# Nanobody mutations at the surface of YjhB

The starting design is a nanobody that rests its CDR2 and framework against a helix of the target, while its CDR3 reaches across acidic residues to a hydrophobic patch. The target is the ADP-ribose pyrophosphatase YjhB, a NUDIX family protein from Actinoplanes. All structures and binding effects here, however plausible, are computed rather than measured.

Target sequence: MTLGDFWTHLPTKLVGAGALLTDDAGRFLVVEPTYKDNWEIPGGVVEAGESPRTGVQRELLEELGLVVPVTDLLVIDWSPPRPDQPGRPDGLMLVFDAGVLPAEQAERITLPADELKSHRWCTGAEAATLLSPPLARRMTAAQRARAAGHPLYLEGGL

Starting design: EVQLLESGGGEVQPGGSLRLSCAASGFTFYKATLSWYRQAPGKQREWVSTITSDGAAAYAESVKGRFTISRDNAKNTLYLQMSSLRAEDTAVYYCAKKPGGPFSFFQRPPYYWGQGTLVTVKP

Predicted starting complex, target first:
């Protein structure tokens, strides 16, 4: 066995990274995919060779057309394997603070139309009607983490 | 049907330059976000660069300052200008049209990939 073989045989987890991006009223951005019913936050899978910070900034560019730097990590949420989705590995879902988007920049949001139908600025209560329950809990925790000034660790959004 | 065809790979000395091209069809090119990925032998495919429909670009840290992504909407062609090449840049380079999407990678549609073009940087 080579050293390369050693690394490829170690257990892995997927890493996802998303953004808490708010307006001046404290609502946060959710987006509507074309390919499923639940809404999402901006973000996606962190690619090989890519840091989670770079990954979320890349996804903000790809999904919103915006260059938005992110700052603090707000949430690490361990997502367990799902029995109803065989082959899906467990993962670490990260939420980064993307700050407050000024209204002028919000007007320049450009969605990739073949992937996202729309976007909405939501209160936590509104988002809970659109997001899956684990994601809604994750975003509630992200808002608490921003207010508290330290990150939160979750499992399954709890 | 989405089709992506890469060309422009080859052998080059360290410090050299290559320009990769990706001819695209089967979608509205000027509206699409497009990317380059690469896969070195024995490694996972990794992201290199993305360009939006409006021309905004992002780069992996390992290639910033050396690679430039661009697009020609009149020719439906994506480009990657590579300069200051290193042995670590040796890989098969793929043009990609990602479905894009939010923080739910578990339900994401598959990426559309080309067949790749080999870039070899001599040691």
């Amino acid at each position: 066995m080579t050293l390369g073989d050693f690394w490829t045989h170690l257990p892995t987890k997927l890493v996802g990274a998303g953004a808490l991006l708010t307006d001046d009223a404290g609502r946060f951005l959710v987006v509507e995919p074309t390919y499923k019913d639940n809404w999402e936050i901006p973000g996606g899978v962190v690619e090989a060779g890519e840091s989670p910070r770079t990954g979320v900034q890349r996804e903000l560019l790809e999904e919103l057309g915006l260059v938005v730097p992110v700052t603090d990590l707000l949430v690490i949420d361990w997502s367990p394997p799902r029995p109803d989705q065989p082959g899906r590995p467990d993962g670490l879902m990260l939420v980064f603070d993307a700050g407050v988007l000024p209204a002028e920049q919000a007007e320049r949001i450009t969605l990739p139309a073949d992937e996202l139908k729309s976007h909405r600025w939501c209160t936590g209560a509104e988002a809970a009607t659109l997001l899956s329950p684990p994601l809604a809990r994750r975003m509630t925790a992200a808002q608490r983490a921003r207010a508290a000034g330290h990150p939160l660790y979750l499992e399954g959004g709890l | 049907e989405v089709q992506l065809l890469e060309s422009g790979g080859g052998e080059v000395q360290p410090g050299g330059s290559l320009r990769l091209s990706c001819a695209a069809s089967g979608f509205t090119f000027y509206k699409a976000t497009l990317s380059w990925y690469r896969q070195a032998p024995g490694k996972q495919r990794e992201w290199v660069s993305t360009i939006t429909s409006d021309g905004a670009a992002a780069y992996a840290e390992s290639v910033k300052g050396r690679f430039t992504i661009s697009r020609d909407n009149a020719k439906n062609t994506l480009y990657l200008q590579m300069s200051s090449l290193r042995a670590e840049d040796t890989a098969v380079y793929y043009c990609a049209k990602k479905p894009g999407g939010p923080f739910s990678f578990f339900q994401r549609p598959p990426y559309y990939w080309g067949q790749g073009t080999l870039v070899t940087v001599k040691p």

Numbering runs sequentially along each chain, not by an antibody scheme. At the helix, binder T50 hydrogen-bonds to target E62, and binder K98 forms salt bridges with target E59 and E62. Binder F105 lies against target L14, V45 and M93. Each design is compared with the parent sequence, meaning the best one so far.

## CDR3 and the helix-facing side of CDR2

The first design combines T50R, P102R, F103I and F106Y. In the parent, T50 bonds to target E62, P102 touches target V31, E40 and L116, F103 meets target M93, and F106 meets target R88. The design ranks lower and is dropped. It has no reliable placement on the target, so contacts cannot explain the loss, and no single mutation can be blamed.

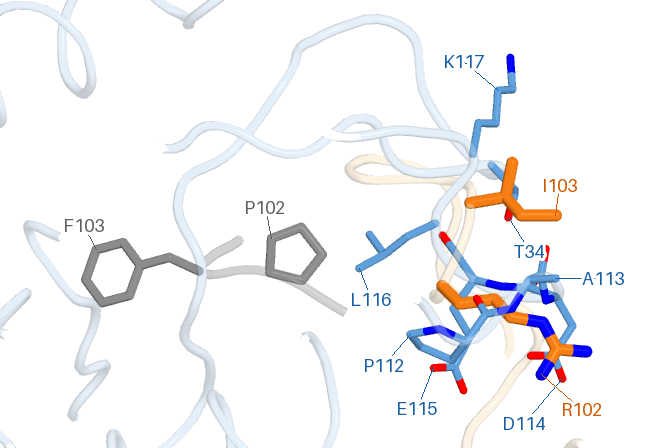
P102R and F103I laid onto the parent's pose near target T34, D114 and L116, with old side chains gray, new ones orange and target residues blue. Only one of the repeated predictions is pictured each time, with dashes for its possible hydrogen bonds; the discussion ignores those that don't recur across predictions.

G101P replaces a CDR3 glycine that only grazes target Y35, G43, E59, E63 and E115. This design is predicted to bind more tightly and becomes the parent sequence. P101 rests on target E63, and binder F103 gains target L94, V95 and L135, although binder W47 and P102 lose some packing. Proline restricts the backbone and may hold the loop in a useful shape.

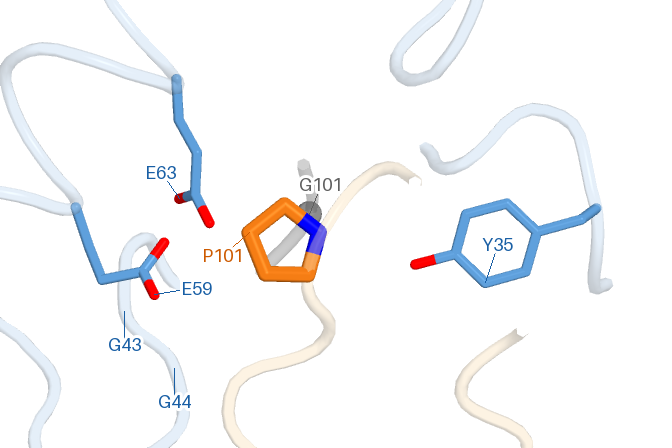
G101P beside target Y35, G43, E59 and E63.

Next come A57L and F105I. Binder A57 brushes target L61, while F105 lies against target L14, V45 and M93. By the model, the pair is less likely to bind, and the parent stays. No dependable pose emerges. Losing the ring on the hydrophobic patch and crowding CDR2 are both possible causes.

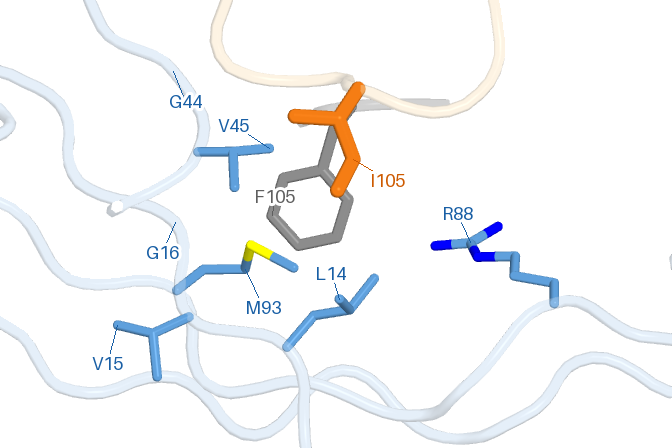
F105I among target L14, V45 and M93.

A58L, K98R, P99R and F105M arrive together. Binder A58 and P99 lightly touch target L61 and E115, respectively, K98 pairs with target E59 and E62, and F105 covers the hydrophobic patch. The result is expected to be a stronger binder, and all four mutations carry forward.

The pose shifts. L58 packs against target Q57, L61 and V67, and R98 keeps both salt bridges while adding target E115. R99 only grazes target D114, M105 has no stable partner, and the salt bridge from binder K97 to target D114 is lost. Leucine's nonpolar bulk and arginine's broad charged group plausibly help, but neither is tested alone here.

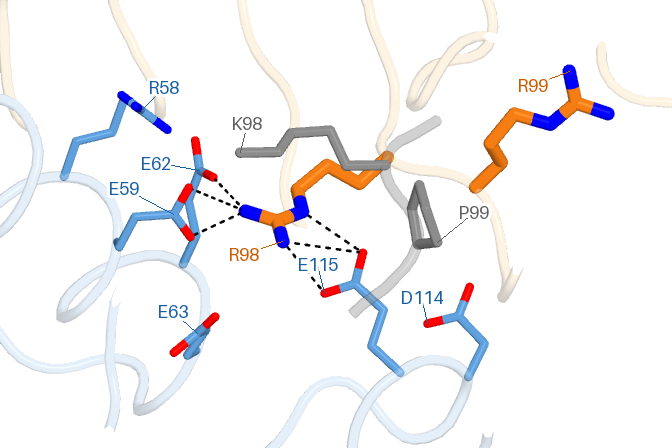
K98R and P99R near target E59, E62, D114 and E115.

F106N puts a small amide in place of a CDR3 ring that leans on target R88. Binding is predicted to be weaker, so F106 stays. N106 still touches target R88 and also reaches M93, so the contacts alone do not explain the drop. A broad ring may simply pack better against arginine's flat end.

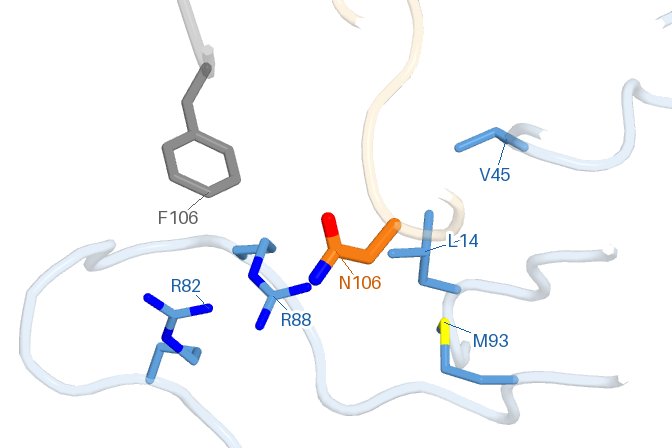
F106N near target L14, R88 and M93, with the old binder laid onto the new pose.

## The loop after the helix and the hydrophobic patch

A56N is paired with F103P. In CDR2, A56 makes only glancing contact with target L61 and V67, and in CDR3, F103 by now has no steady partner. The design ranks higher and is the new parent sequence. N56 hydrogen-bonds to the backbone of target G65 and packs against V67. P103 makes no lasting contact, though binder P101 gains target E115. The benefit could come from the new bond, a stiffer CDR3, or both.

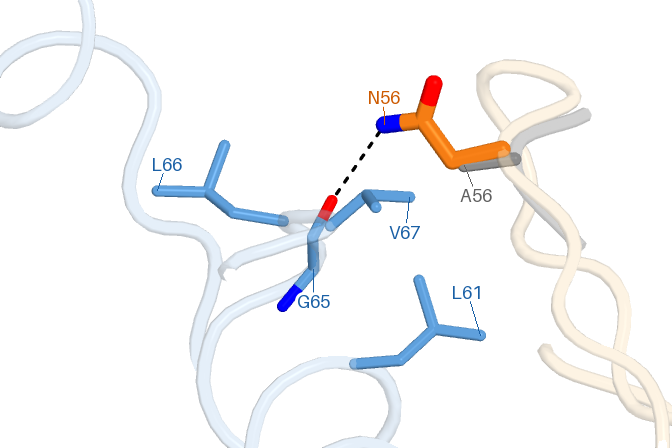
A56N beside target L61, G65 and V67.

N56M and M105T alter the residue bonded to target G65 and a methionine that now rests on target E40. This design is predicted to bind far more weakly and is set aside. M56 spreads over target L61, G65, L66 and V67 without the hydrogen bond, while T105 bonds to target E40. Extra packing may not repay the lost backbone bond, though the shorter side chain at 105 could also be responsible.

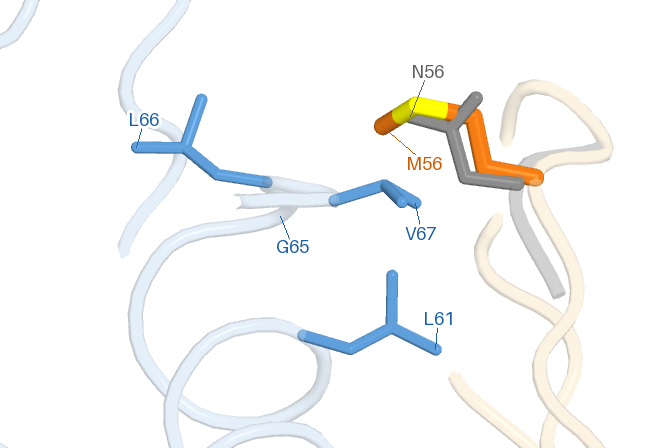
N56M against target L61, G65, L66 and V67.

Another design carries T50H and F106V. Binder T50 touches target L61 and bonds to E62, and F106 now sits among target L14, S79, R88 and M93. The model finds it much less likely to bind, leaving the parent unchanged. Its placement is too uncertain to read. Histidine may crowd the helix, or valine may be too short for the patch.

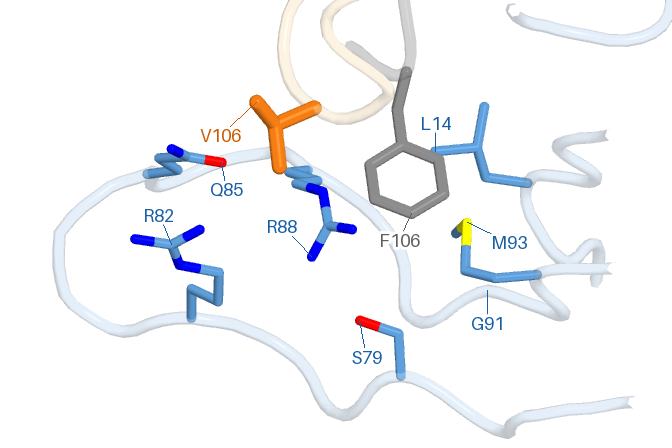
F106V near target L14, S79, R88 and M93.

F106I changes only the ring that contacts target L14, S79, R88 and M93. It ranks far lower and is not kept. I106 holds no steady contact, and gains elsewhere, including the salt bridge from binder K97 to target D114, do not compensate. Hydrophobicity alone seems insufficient here, probably because a branched side chain lacks the ring's reach and flat face.

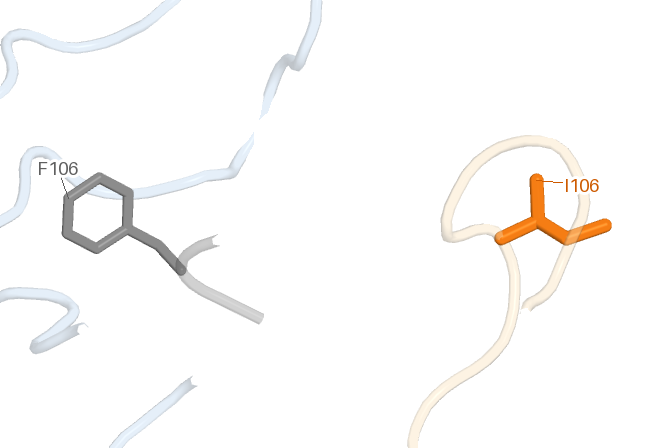
F106I, with the old binder laid onto the new pose.

N56R comes with R99S. The parent's N56 bonds to target G65 and touches V67, while R99 skims target D114. A much weaker binder is expected, and neither mutation is retained. R56 preserves both contacts but lies near the target's R108, and S99 still skims target D114. Repulsion between the arginines is a plausible cost, as is removing a positive charge from CDR3 near acidic residues. The backbone bond alone does not secure a good result.

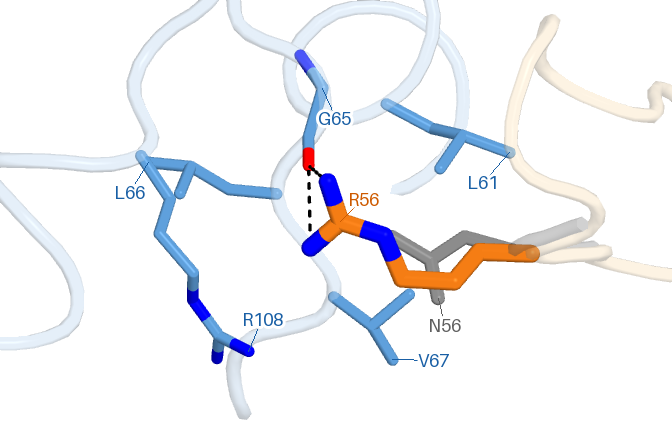
N56R near target G65, V67 and R108.

## The acidic cluster and its flanks

R98N replaces the arginine that bridges target E59, E62 and E115. Predicted binding is far weaker, so R98 remains. The model offers no trustworthy pose, but this single mutation shows that the position matters. A short, neutral amide cannot form those salt bridges, whose value apparently outweighs any repulsion from nearby target R58.

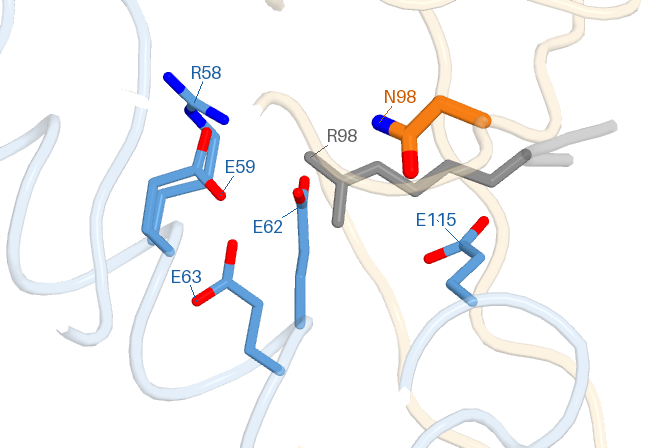
R98N among target R58, E59, E62 and E115.

F106R puts a charged side chain where the ring meets target L14, S79, R88 and M93. The design ranks lower, and the parent stands. R106 leaves the patch and only brushes target Y35, while binder P101 loses target E115. A positive charge probably suits neither the nonpolar residues nor target R88.

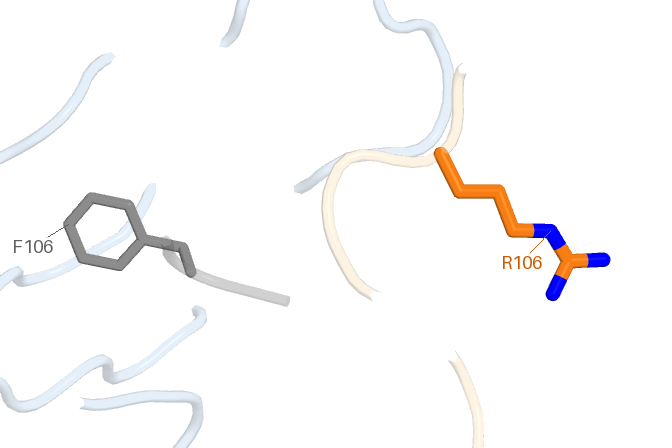
F106R, with the old binder overlaid on the new pose.

N56E and L58M both fall in CDR2, where N56 bonds to target G65 and L58 lies on target Q57 and L61. Together they make binding much less likely, by the model, and are discarded. E56 keeps target V67 but loses the bond, while M58 keeps leucine's partners and adds target R58. Charged glutamate cannot donate a hydrogen bond to a backbone carbonyl, which may explain the loss, although methionine's part is not isolated.

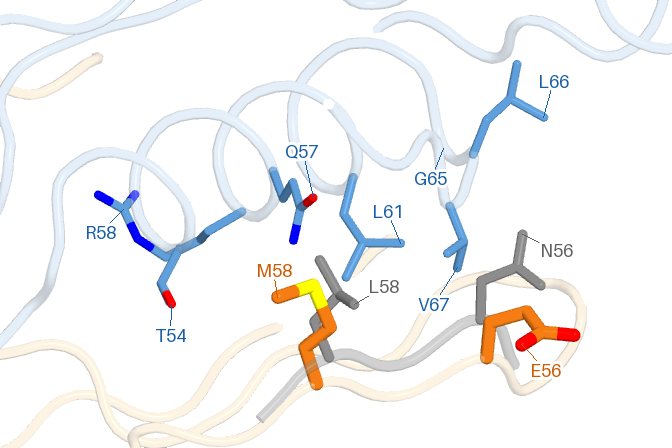
L58M and N56E along target Q57, R58, L61, G65 and V67.

L34M and Y111Q change a CDR1 residue with no stable target contact and a CDR3 residue that grazes target E62. The design ranks about the same, and the parent sequence is kept. Neither new side chain engages the target steadily, suggesting that these positions contribute little directly in this pose.

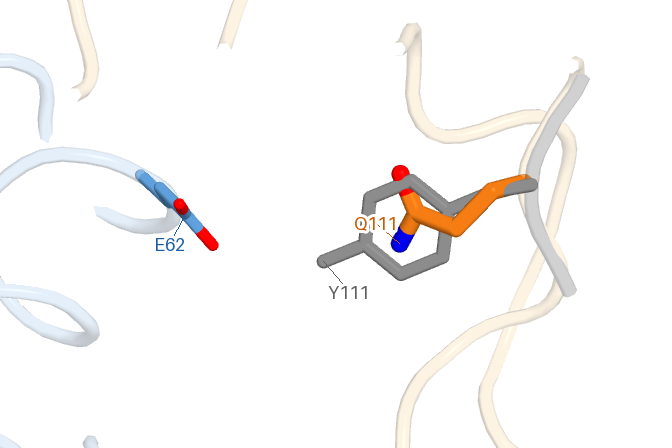
Y111Q near target E62.

T33V swaps a hydroxyl for a methyl on a CDR1 residue that just reaches target E62. Predicted binding is essentially unchanged, and T33 stays. V33 packs against target E62, but the two side chains are similar in size and shape, which probably makes them interchangeable here.

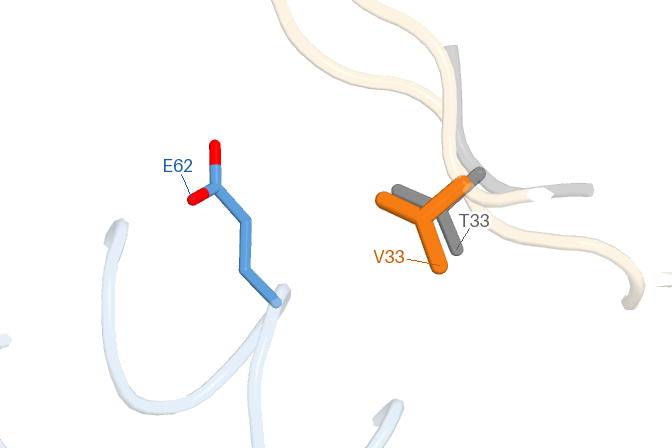
T33V beside target E62.

R98K and P102G change the arginine paired with target E59, E62 and E115 and a proline resting on target Y35. This design is expected to be a far weaker binder and is dropped. In a shifted pose, K98 bridges target E59, E62 and E63, and G102 makes a backbone hydrogen bond with target G43. These reasonable contacts do not explain the loss. Glycine may loosen the loop, or lysine may span the acidic cluster less well.

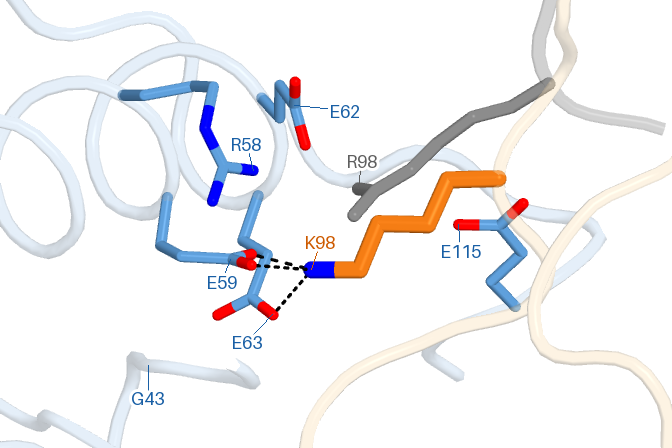
R98K among target E59, E62, E63 and E115.

## The CDR2 edge and the CDR3 tip

T52S accompanies F106W. Binder T52 touches target L61 and G65, and F106 contacts target L14, S79, R88 and M93. The design is predicted to bind more tightly and becomes the parent sequence. W106 keeps the ring's partners and adds target G91, while S52 touches only target G65. Binder T33 gains packing on target E62, but binder T50 loses its bond to that residue and binder N56 loses target V67. The larger ring probably fills the patch better, though serine may share the credit.

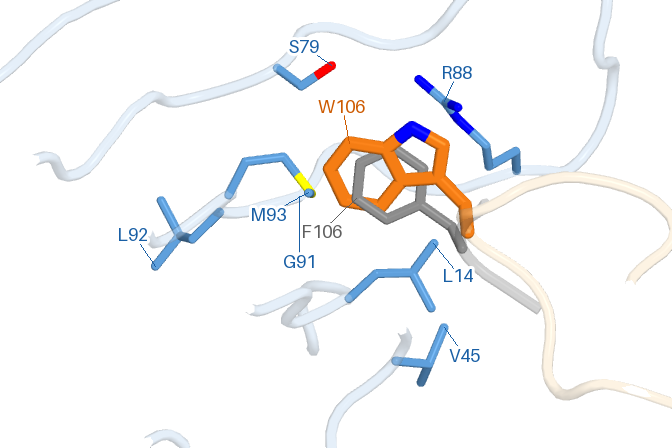
F106W among target L14, S79, R88, G91 and M93.

T33E, S52A, R98Y and M105N are tried together. In the parent, T33 touches target E62, S52 touches target G65, R98 bridges the acidic cluster, and M105 lies on target E40 and M93. The design ranks far lower and is not adopted. No pose is reliable enough to inspect. Losing R98 is a likely cause, given R98N, and a glutamate beside target E62 could add repulsion.

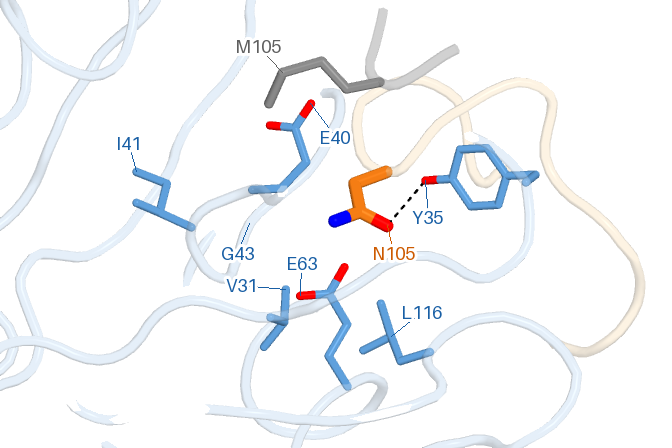
M105N near target V31, Y35 and E40.

## The whole interface

The best design overall carries T52S, A56N, A58L, K98R, P99R, G101P, F103P, F105M and F106W. It ranks far higher than the starting design, and its interface is predicted with confidence.

Final design: EVQLLESGGGEVQPGGSLRLSCAASGFTFYKATLSWYRQAPGKQREWVSTISSDGNALYAESVKGRFTISRDNAKNTLYLQMSSLRAEDTAVYYCAKRRGPPPSMWQRPPYYWGQGTLVTVKP

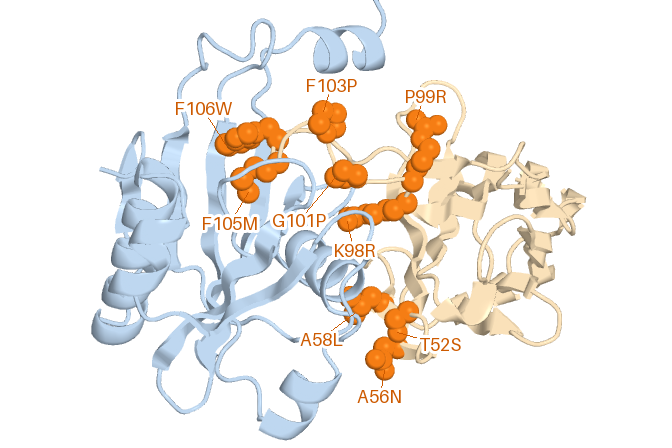
The final complex, with the target pale blue, the binder pale orange and side chains that differ from the start as orange spheres.

The predictions favor a long, positive side chain at binder position 98, with arginine spanning target E59, E62 and E115. They also favor a large aromatic ring at 106, with tryptophan covering target L14, S79, R88, G91 and M93. Single mutations support the importance of both positions, as they do proline at 101, which ends up against target Y35.

Evidence for CDR2 comes from combined mutations and is less certain. The favored designs have asparagine at 56 bonding to the backbone of target G65, leucine at 58 over target L61 and V67, and small side chains at 50 and 52. Binder positions 33, 34 and 111 tolerate the changes tried.

The predictions argue against neutral residues at 98 and against small, branched or positively charged ones at 106. More tentatively, they disfavor methionine or a charge at 56, bulk at 50, and replacing the proline at 102.